Substitutions in a minibinder against a Bacillus DUF2487 domain-containing protein

The target is a DUF2487 domain-containing protein from Bacillus: MIWNGRDARLYQQEKSFIDSAVIPLLPIDFGNEMRRSASQGEYIQLFSSCLEKQFRGRIMLFPAIVYLSQEITDEKSSLLNRWSDLLHEEGFMHLFFITSDANWKSRESQLKGTLIWLPATPMEDMDDSFKYDFIENQVKQYVHKILEKWEKQ

The starting minibinder is: MTREERKNARLLSLLAEAAEWARERVAPEFHELYDEVIRLILRARDRDPSRESLNNAMHLFIAALALSMGEDFGYDAQEEFAKAKKKLS

Predicted starting complex, target first:
């Protein structure tokens, strides 16, 4: 399921099956880092979309949490843990945060959820067939990690 | 060089840029791994920009990403890296 009105209506009927949330984390940078920041965002959103398609019927893909890279990281960790608390209360038993931001990787132990970290790949000049082939192969690396989290339920 | 080979060479150059970008973001102990990845991708671009080389370079880089994350997945990143490297040799 994805975040739109139709799927949100279906979610109310399917809650017992949709127990996992996927939340993309998108850093924003300006100046010399703007291309890298935008490429990160594009890549993470494509990866998250492919991940949802792979596990359709159990996952809700949420809108990305967008933030400025220079913001204080401890405050961002507290924000994500607030999201985690509310999502758990709603019935999402498994939370997957998707990012290419290395600052989250160094803080993984502070998060209430599973961090899926991957370096950004510049995709804007790649043709669609190669782009999706790359992303699908990278999603396969994380299938085992997701299945493992579901087995510990 | 054929039109297809020229396209594959461009994609191999982009993949090398992606590997350089990843190198800048991983722990220093993985820099040598990415230096090798970049070298092999650029060698394939210059010597044999075939679809097979492009596919093997993609798997090489994806395996390097897994190795540099320091997590134990069910995916055998060491085996996949060695396989892709052999095919690019």
């Amino acid at each position: 399921m994805i975040w739109n009105g139709r799927d949100a209506r279906l979610y109310q009927q399917e809650k017992s099956f949709i127990d996992s949330a996927v939340i993309p984390l998108l850093p924003i940078d300006f100046g010399n880092e703007m291309r890298r920041s935008a490429s990160q965002g594009e890549y993470i959103q494509l990866f998250s979309s492919c991940l949802e398609k792979q596990f359709r019927g159990r996952i809700m893909l949420f809108p990305a949490i967008v933030y400025l890279s220079q913001e204080i990281t401890d405050e961002k960790s507290s924000l994500l843990n607030r999201w985690s608390d509310l999502l758990h209360e709603e019935g999402f038993m498994h939370l997957f945060f998707i990012t290419s931001d290395a600052n989250w990787k160094s803080r993984e132990s502070q998060l209430k959820g599973t961090l899926i970290w991957l370096p950004a790949t510049p995709m804007e000049d790649m043709d669609d067939s190669f782009k999706y082939d790359f992303i699908e192969n990278q999603v396969k690396q994380y299938v085992h990690k997701i299945l493992e989290k579901w087995e510990k339920q | 060089m054929t039109r297809e080979e020229r396209k594959n060479a461009r994609l191999l150059s982009l993949l090398a840029e992606a590997a350089e970008w990843a190198r800048e973001r991983v722990a220093p102990e993985f820099h040598e791994l990415y230096d090798e990845v970049i070298r092999l991708i650029l060698r394939a671009r210059d010597r044999d920009p075939s679809r097979e080389s492009l596919n093997n370079a993609m798997h090489l880089f994806i395996a390097a990403l897994a190795l540099s994350m320091g997590e134990d997945f069910g995916y055998d990143a060491q085996e996949e890296f060695a396989k892709a490297k052999k095919k690019l040799s």

Each binding verdict is computed from a predicted structure, and neither is measured.

Round 1 tries A18G, and with it in the sequence, predicted affinity is about unchanged. Ala18, on binder helix 1, rests against the target's Thr121 and Pro122, whereas glycine only grazes these and Ala120. The methyl group seems to contribute little, and the starting design remains the running best.

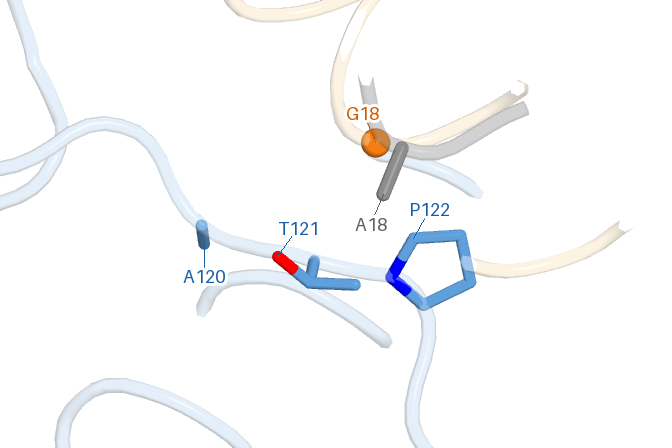
A18G beside target Ala120, Thr121 and Pro122, with the old side chain in gray, the new residue in orange and target residues in blue. Each close-up shows one of several predicted models, with close polar atoms joined by dashes; the text goes by what most predictions agree on, which may be fewer bonds.

Round 2 is L11A/V26I, which according to the prediction makes the binder better at holding the target. On helix 1, Leu11 lies against target Met126 and Phe130, while alanine just brushes Met126. The binder's loop residue Val26 has no steady partner, and isoleucine only skims target Trp117. Binder Arg10 also gains a salt bridge to target Asp125, which may help, but neither substitution can be credited alone. Both carry forward.

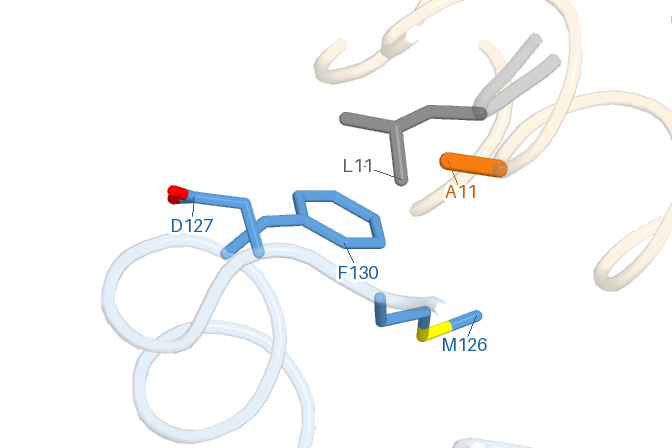
L11A with target Met126, Asp127 and Phe130.

In round 3, what R10A/F73E produces is weaker predicted binding. Alanine on helix 1 removes Arg10's bridge to target Asp125, along with its like-charge approach to target Arg35. In the binder's loop, Phe73 leans on target Gln141 and Tyr142; glutamate instead meets His144 and sits near the negative Glu148. Either the lost bridge or the lost ring could be responsible, and the pair is dropped.

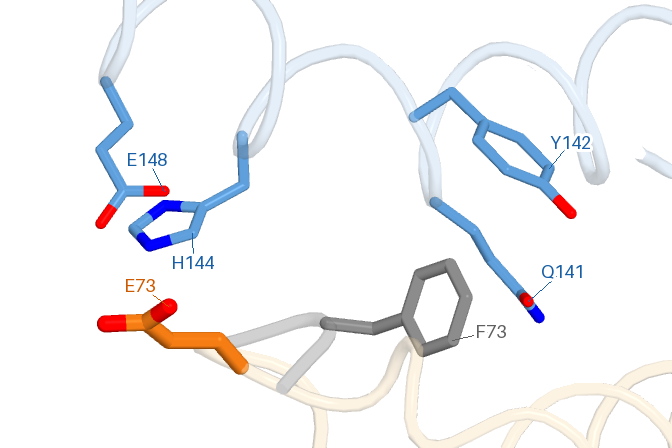
F73E with target Gln141, Tyr142, His144 and Glu148.

Round 4 brings A22I/F61A, which as a pair appears binding-neutral in the model. Ala22 on helix 1 touches target Pro119, but isoleucine finds no lasting contact. On helix 3, replacing Phe61 gives up target Phe134 for a faint touch on Thr121. The binder shifts and helix 1 picks up target Glu124 and Asp125, perhaps offsetting those losses. The running best stands.

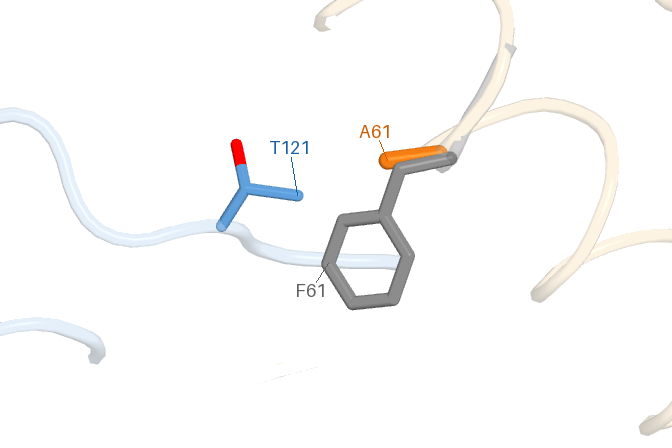
F61A near target Thr121, with the old binder laid onto the new pose.

Round 5 tests W21R, and once it is in, affinity is expected to be far lower. Trp21 on helix 1 spreads across the target's Arg36, Ser39, Ala120 and Pro122. The arginine variant cannot be placed reliably, so its contacts are unknown. Losing a broad ring while bringing positive charge toward Arg36 is a plausible cause, and tryptophan stays.

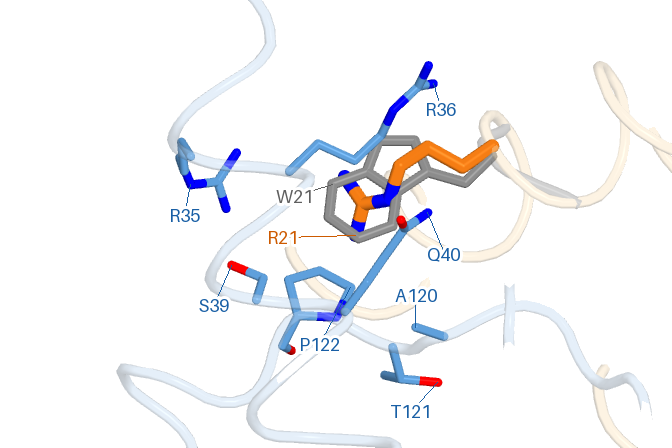
W21R laid onto the earlier design's pose, with target Arg35, Arg36, Ser39, Gln40, Ala120, Thr121 and Pro122.

Round 6, A66Q/M69I, is predicted to make the binder far worse at holding the target. Both sites are on helix 3. Ala66 hardly reaches target Gln141, while glutamine presses against it and forms a hydrogen bond; isoleucine keeps Met69's partner, target Trp117. These contacts do not explain the drop, though binder Trp21 also loses target Ala120. Neither substitution is kept.

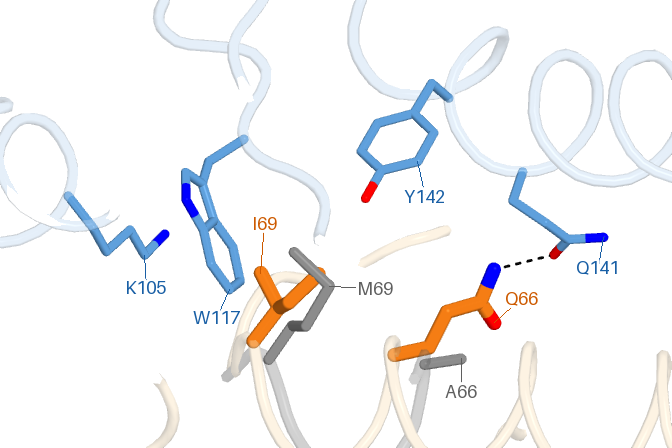
A66Q/M69I with target Lys105, Trp117, Gln141 and Tyr142.

In round 7, A18L/N55Y produces essentially unaltered binding in the model. Binder position 18 trades target Thr121 for Arg36. On helix 3, Asn55 only skims target Phe130, whereas tyrosine lies against both Phe130 and Phe134. The pose shifts and binder Leu15 loses those same rings, so the new packing may simply replace the old. The running best is unchanged.

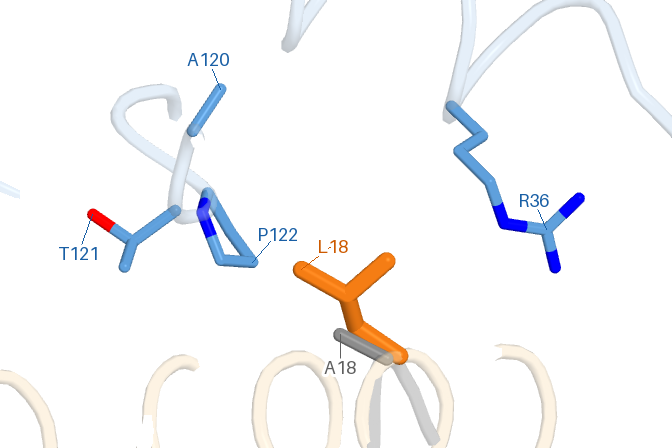
A18L with target Arg36, Ala120, Thr121 and Pro122, the old binder laid onto the new pose.

Round 8 is A22L/I62W, which taken together appears to strongly disfavor predicted binding. Leucine loses Ala22's contact with target Pro119. Ile62 on helix 3 sits among target Phe134, Asn137, Gln138 and Gln141, with a backbone hydrogen bond to the last. In a shifted pose, tryptophan keeps Phe134 and Gln138 but exchanges the others for target Tyr43, Leu118 and Pro119. The ring may be too bulky for the original seat, and the pair is set aside.

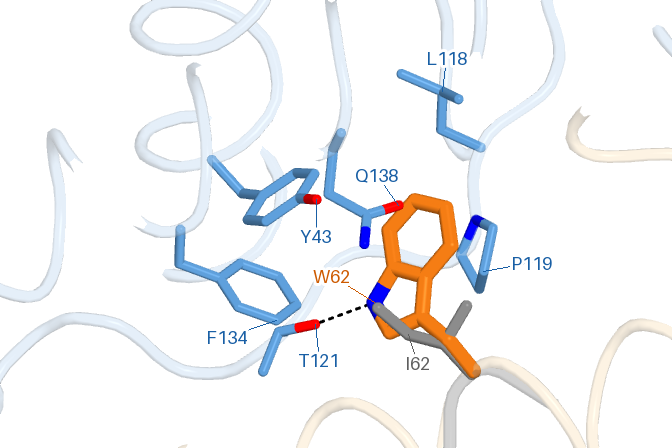
I62W with target Tyr43, Leu118, Pro119, Thr121, Phe134 and Gln138, the old binder laid onto the new pose.

With round 9's W21K/F73E in the sequence, predicted affinity is far lower. No dependable complex emerges, so the new contacts cannot be read. The binder loses both the ring facing target Arg36 and Pro122 and the ring facing target Gln141 and Tyr142. The result resembles W21R, although lysine's share is not isolated. Both aromatics stay.

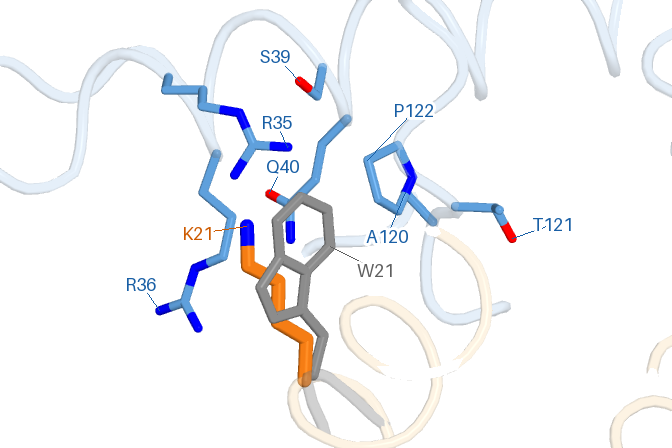
W21K laid onto the earlier design's pose, with target Arg35, Arg36, Ser39, Gln40, Ala120, Thr121 and Pro122.

Round 10 tries E17R/I62P, and the prediction has the binder far worse at holding the target, again without a trustworthy placement. Glu17 on helix 1 forms a salt bridge with target Arg35, which arginine would probably repel. Proline in place of Ile62 could distort helix 3 where its backbone bonds to target Gln141. Either might suffice, and neither is kept.

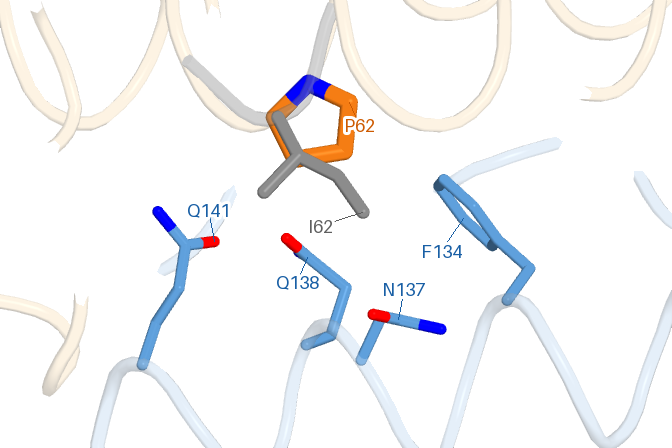
I62P laid onto the earlier design's pose, with target Phe134, Asn137, Gln138 and Gln141.

What L65P produces in round 11 is much weaker computed binding. Leucine and proline both touch target Pro119 from helix 3, so the local partner is unchanged. Proline lacks the amide hydrogen a helix needs, and the resulting strain may explain why binder Glu17 and Trp21 lose target Pro122 and Ala120, respectively. Leu65 stays.

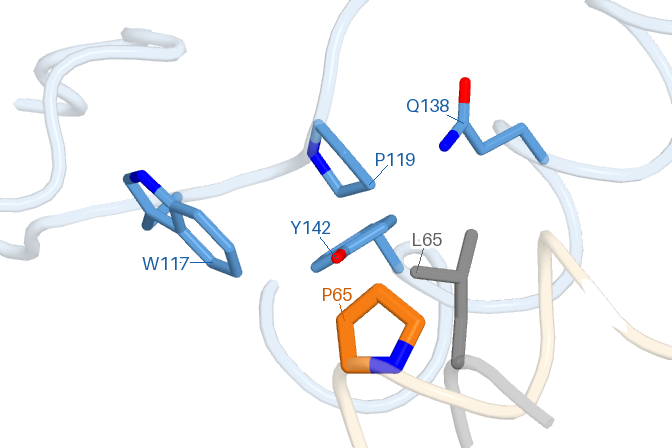
L65P with target Trp117, Pro119, Gln138 and Tyr142.

Round 12, A22L/F73N, appears as a whole to be neutral for predicted binding. Binder position 22 again leaves target Pro119 as the pose moves. Asparagine gives up Phe73's contact with target Gln141 but keeps Tyr142, reaches Lys145 and hydrogen bonds to the backbone of Trp117, which may compensate. The tolerance of A22L here casts suspicion on I62W in round 8. The running best holds.

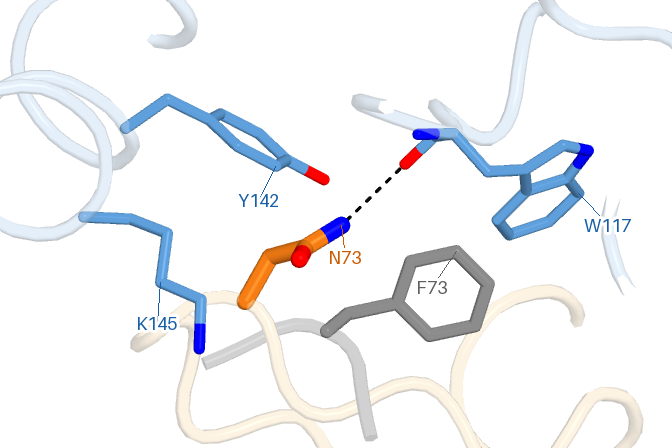
F73N with target Trp117, Tyr142 and Lys145, the old binder laid onto the new pose.

Round 13 introduces I62F, after which expected affinity is about the same. Phenylalanine meets the same target residues as isoleucine, Phe134, Asn137, Gln138 and Gln141, and preserves the backbone hydrogen bond. The site seems to accept a single ring without rewarding it, so Ile62 remains.

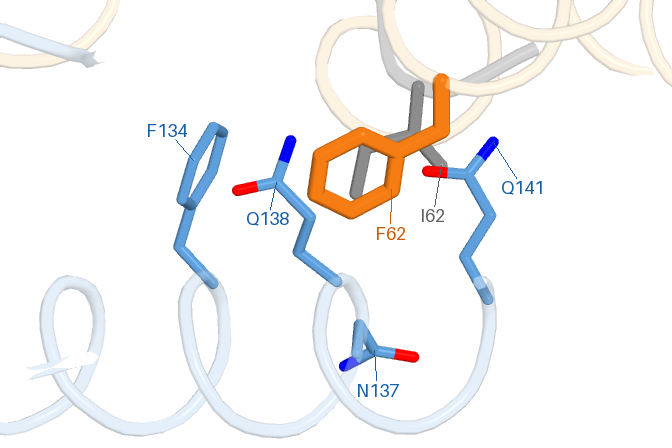
I62F with target Phe134, Asn137, Gln138 and Gln141.

Round 14 is R25D, which according to the prediction makes the binder far better at holding the target. Arg25 on helix 1 puts a positive charge next to target Arg36. Aspartate forms a salt bridge there instead, keeps the packing against target Ala102 and Trp117, and adds a backbone hydrogen bond to target Lys105. Turning repulsion into attraction is the likely reason, and this becomes the running best.

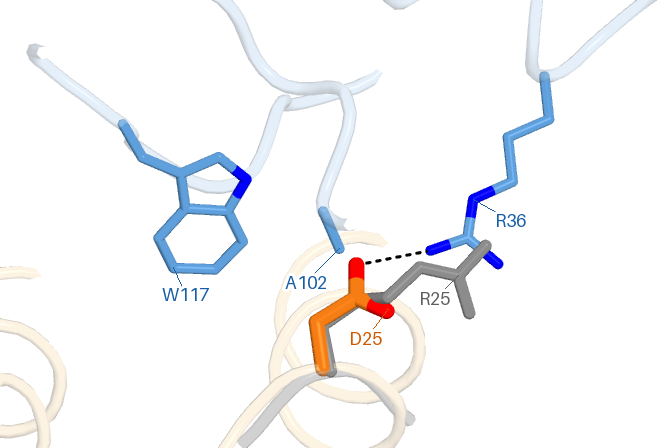
R25D with target Arg36, Ala102 and Trp117.

In round 15, A18G/F61I produces tighter modelled binding. Glycine exchanges Ala18's packing against target Thr121 for light touches along Ala120 to Pro122, while isoleucine keeps Phe61's partner, target Phe134. Binder Leu15, Trp21 and Met58 gain target Met126, Gln40 and Asn137, respectively, suggesting that smaller residues let the helices settle. A18G alone is neutral in round 1, but on a different background, so the credit belongs to the pair. Both carry forward.

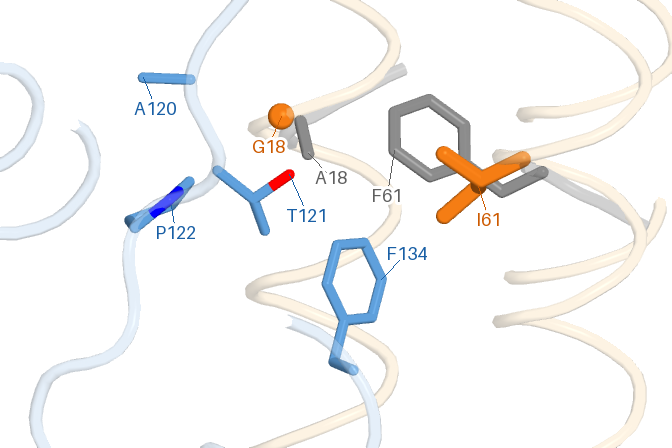
A18G/F61I with target Ala120, Thr121, Pro122 and Phe134.

Round 16 tests E17Y/W21Q, which as a pair appears to disfavor binding in the prediction. Tyrosine forfeits Glu17's bridge to target Arg35 and scarcely reaches Pro122. Glutamine touches and hydrogen bonds to target Arg36 but gives up Trp21's reach to Ser39, Gln40, Ala120 and Pro122. The new bond probably cannot repay these losses, and the pair is dropped.

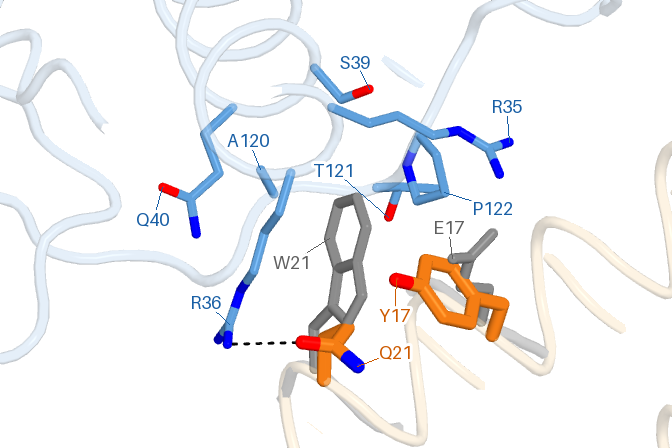
E17Y/W21Q with target Arg35, Arg36, Ser39, Gln40, Ala120, Thr121 and Pro122.

The best design overall carries L11A/A18G/R25D/V26I/F61I and is predicted to bind far better than the start, with a confidently modelled interface: MTREERKNARALSLLAEGAEWAREDIAPEFHELYDEVIRLILRARDRDPSRESLNNAMHLIIAALALSMGEDFGYDAQEEFAKAKKKLS

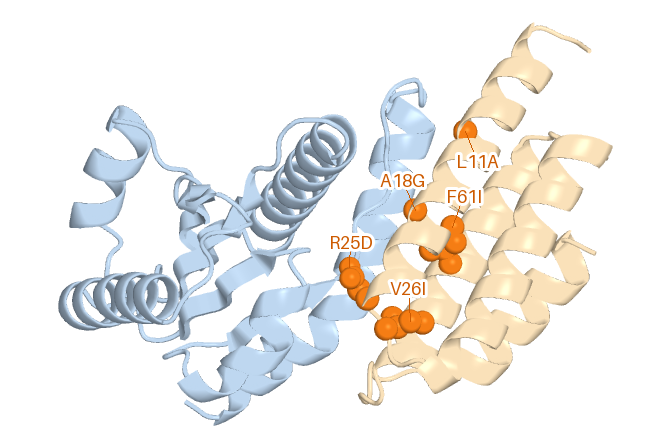
The final complex, with the target in pale blue, the binder in pale orange and side chains that differ from the start as orange spheres.

The predictions favor a binder whose helix 1 offers acidic side chains to the target's Arg35 and Arg36, arranged around a large aromatic at Trp21. Binder Glu17 and Glu24 make those salt bridges in the final model. Asp25 no longer does, so removing the positive charge there may matter as much as the pairing. Binder Arg10 bridges to target Asp125.

They also favor hydrophobic cover: binder Leu14 on target Pro122 and Met126; Leu15, Leu54, Met58 and Ile61 around target Phe130 and Phe134; and Leu65 and Met69 on target Pro119 and Trp117. Binder position 62 takes isoleucine or phenylalanine, Phe73 suits target Tyr142, and small residues serve at 11 and 18. They argue against arginine at binder positions 21 and 25 and against proline in helix 3. On the weaker evidence of paired substitutions, they also discourage other polar replacements for Trp21, loss of Glu17, tryptophan at 62, glutamate at 73 and A66Q/M69I.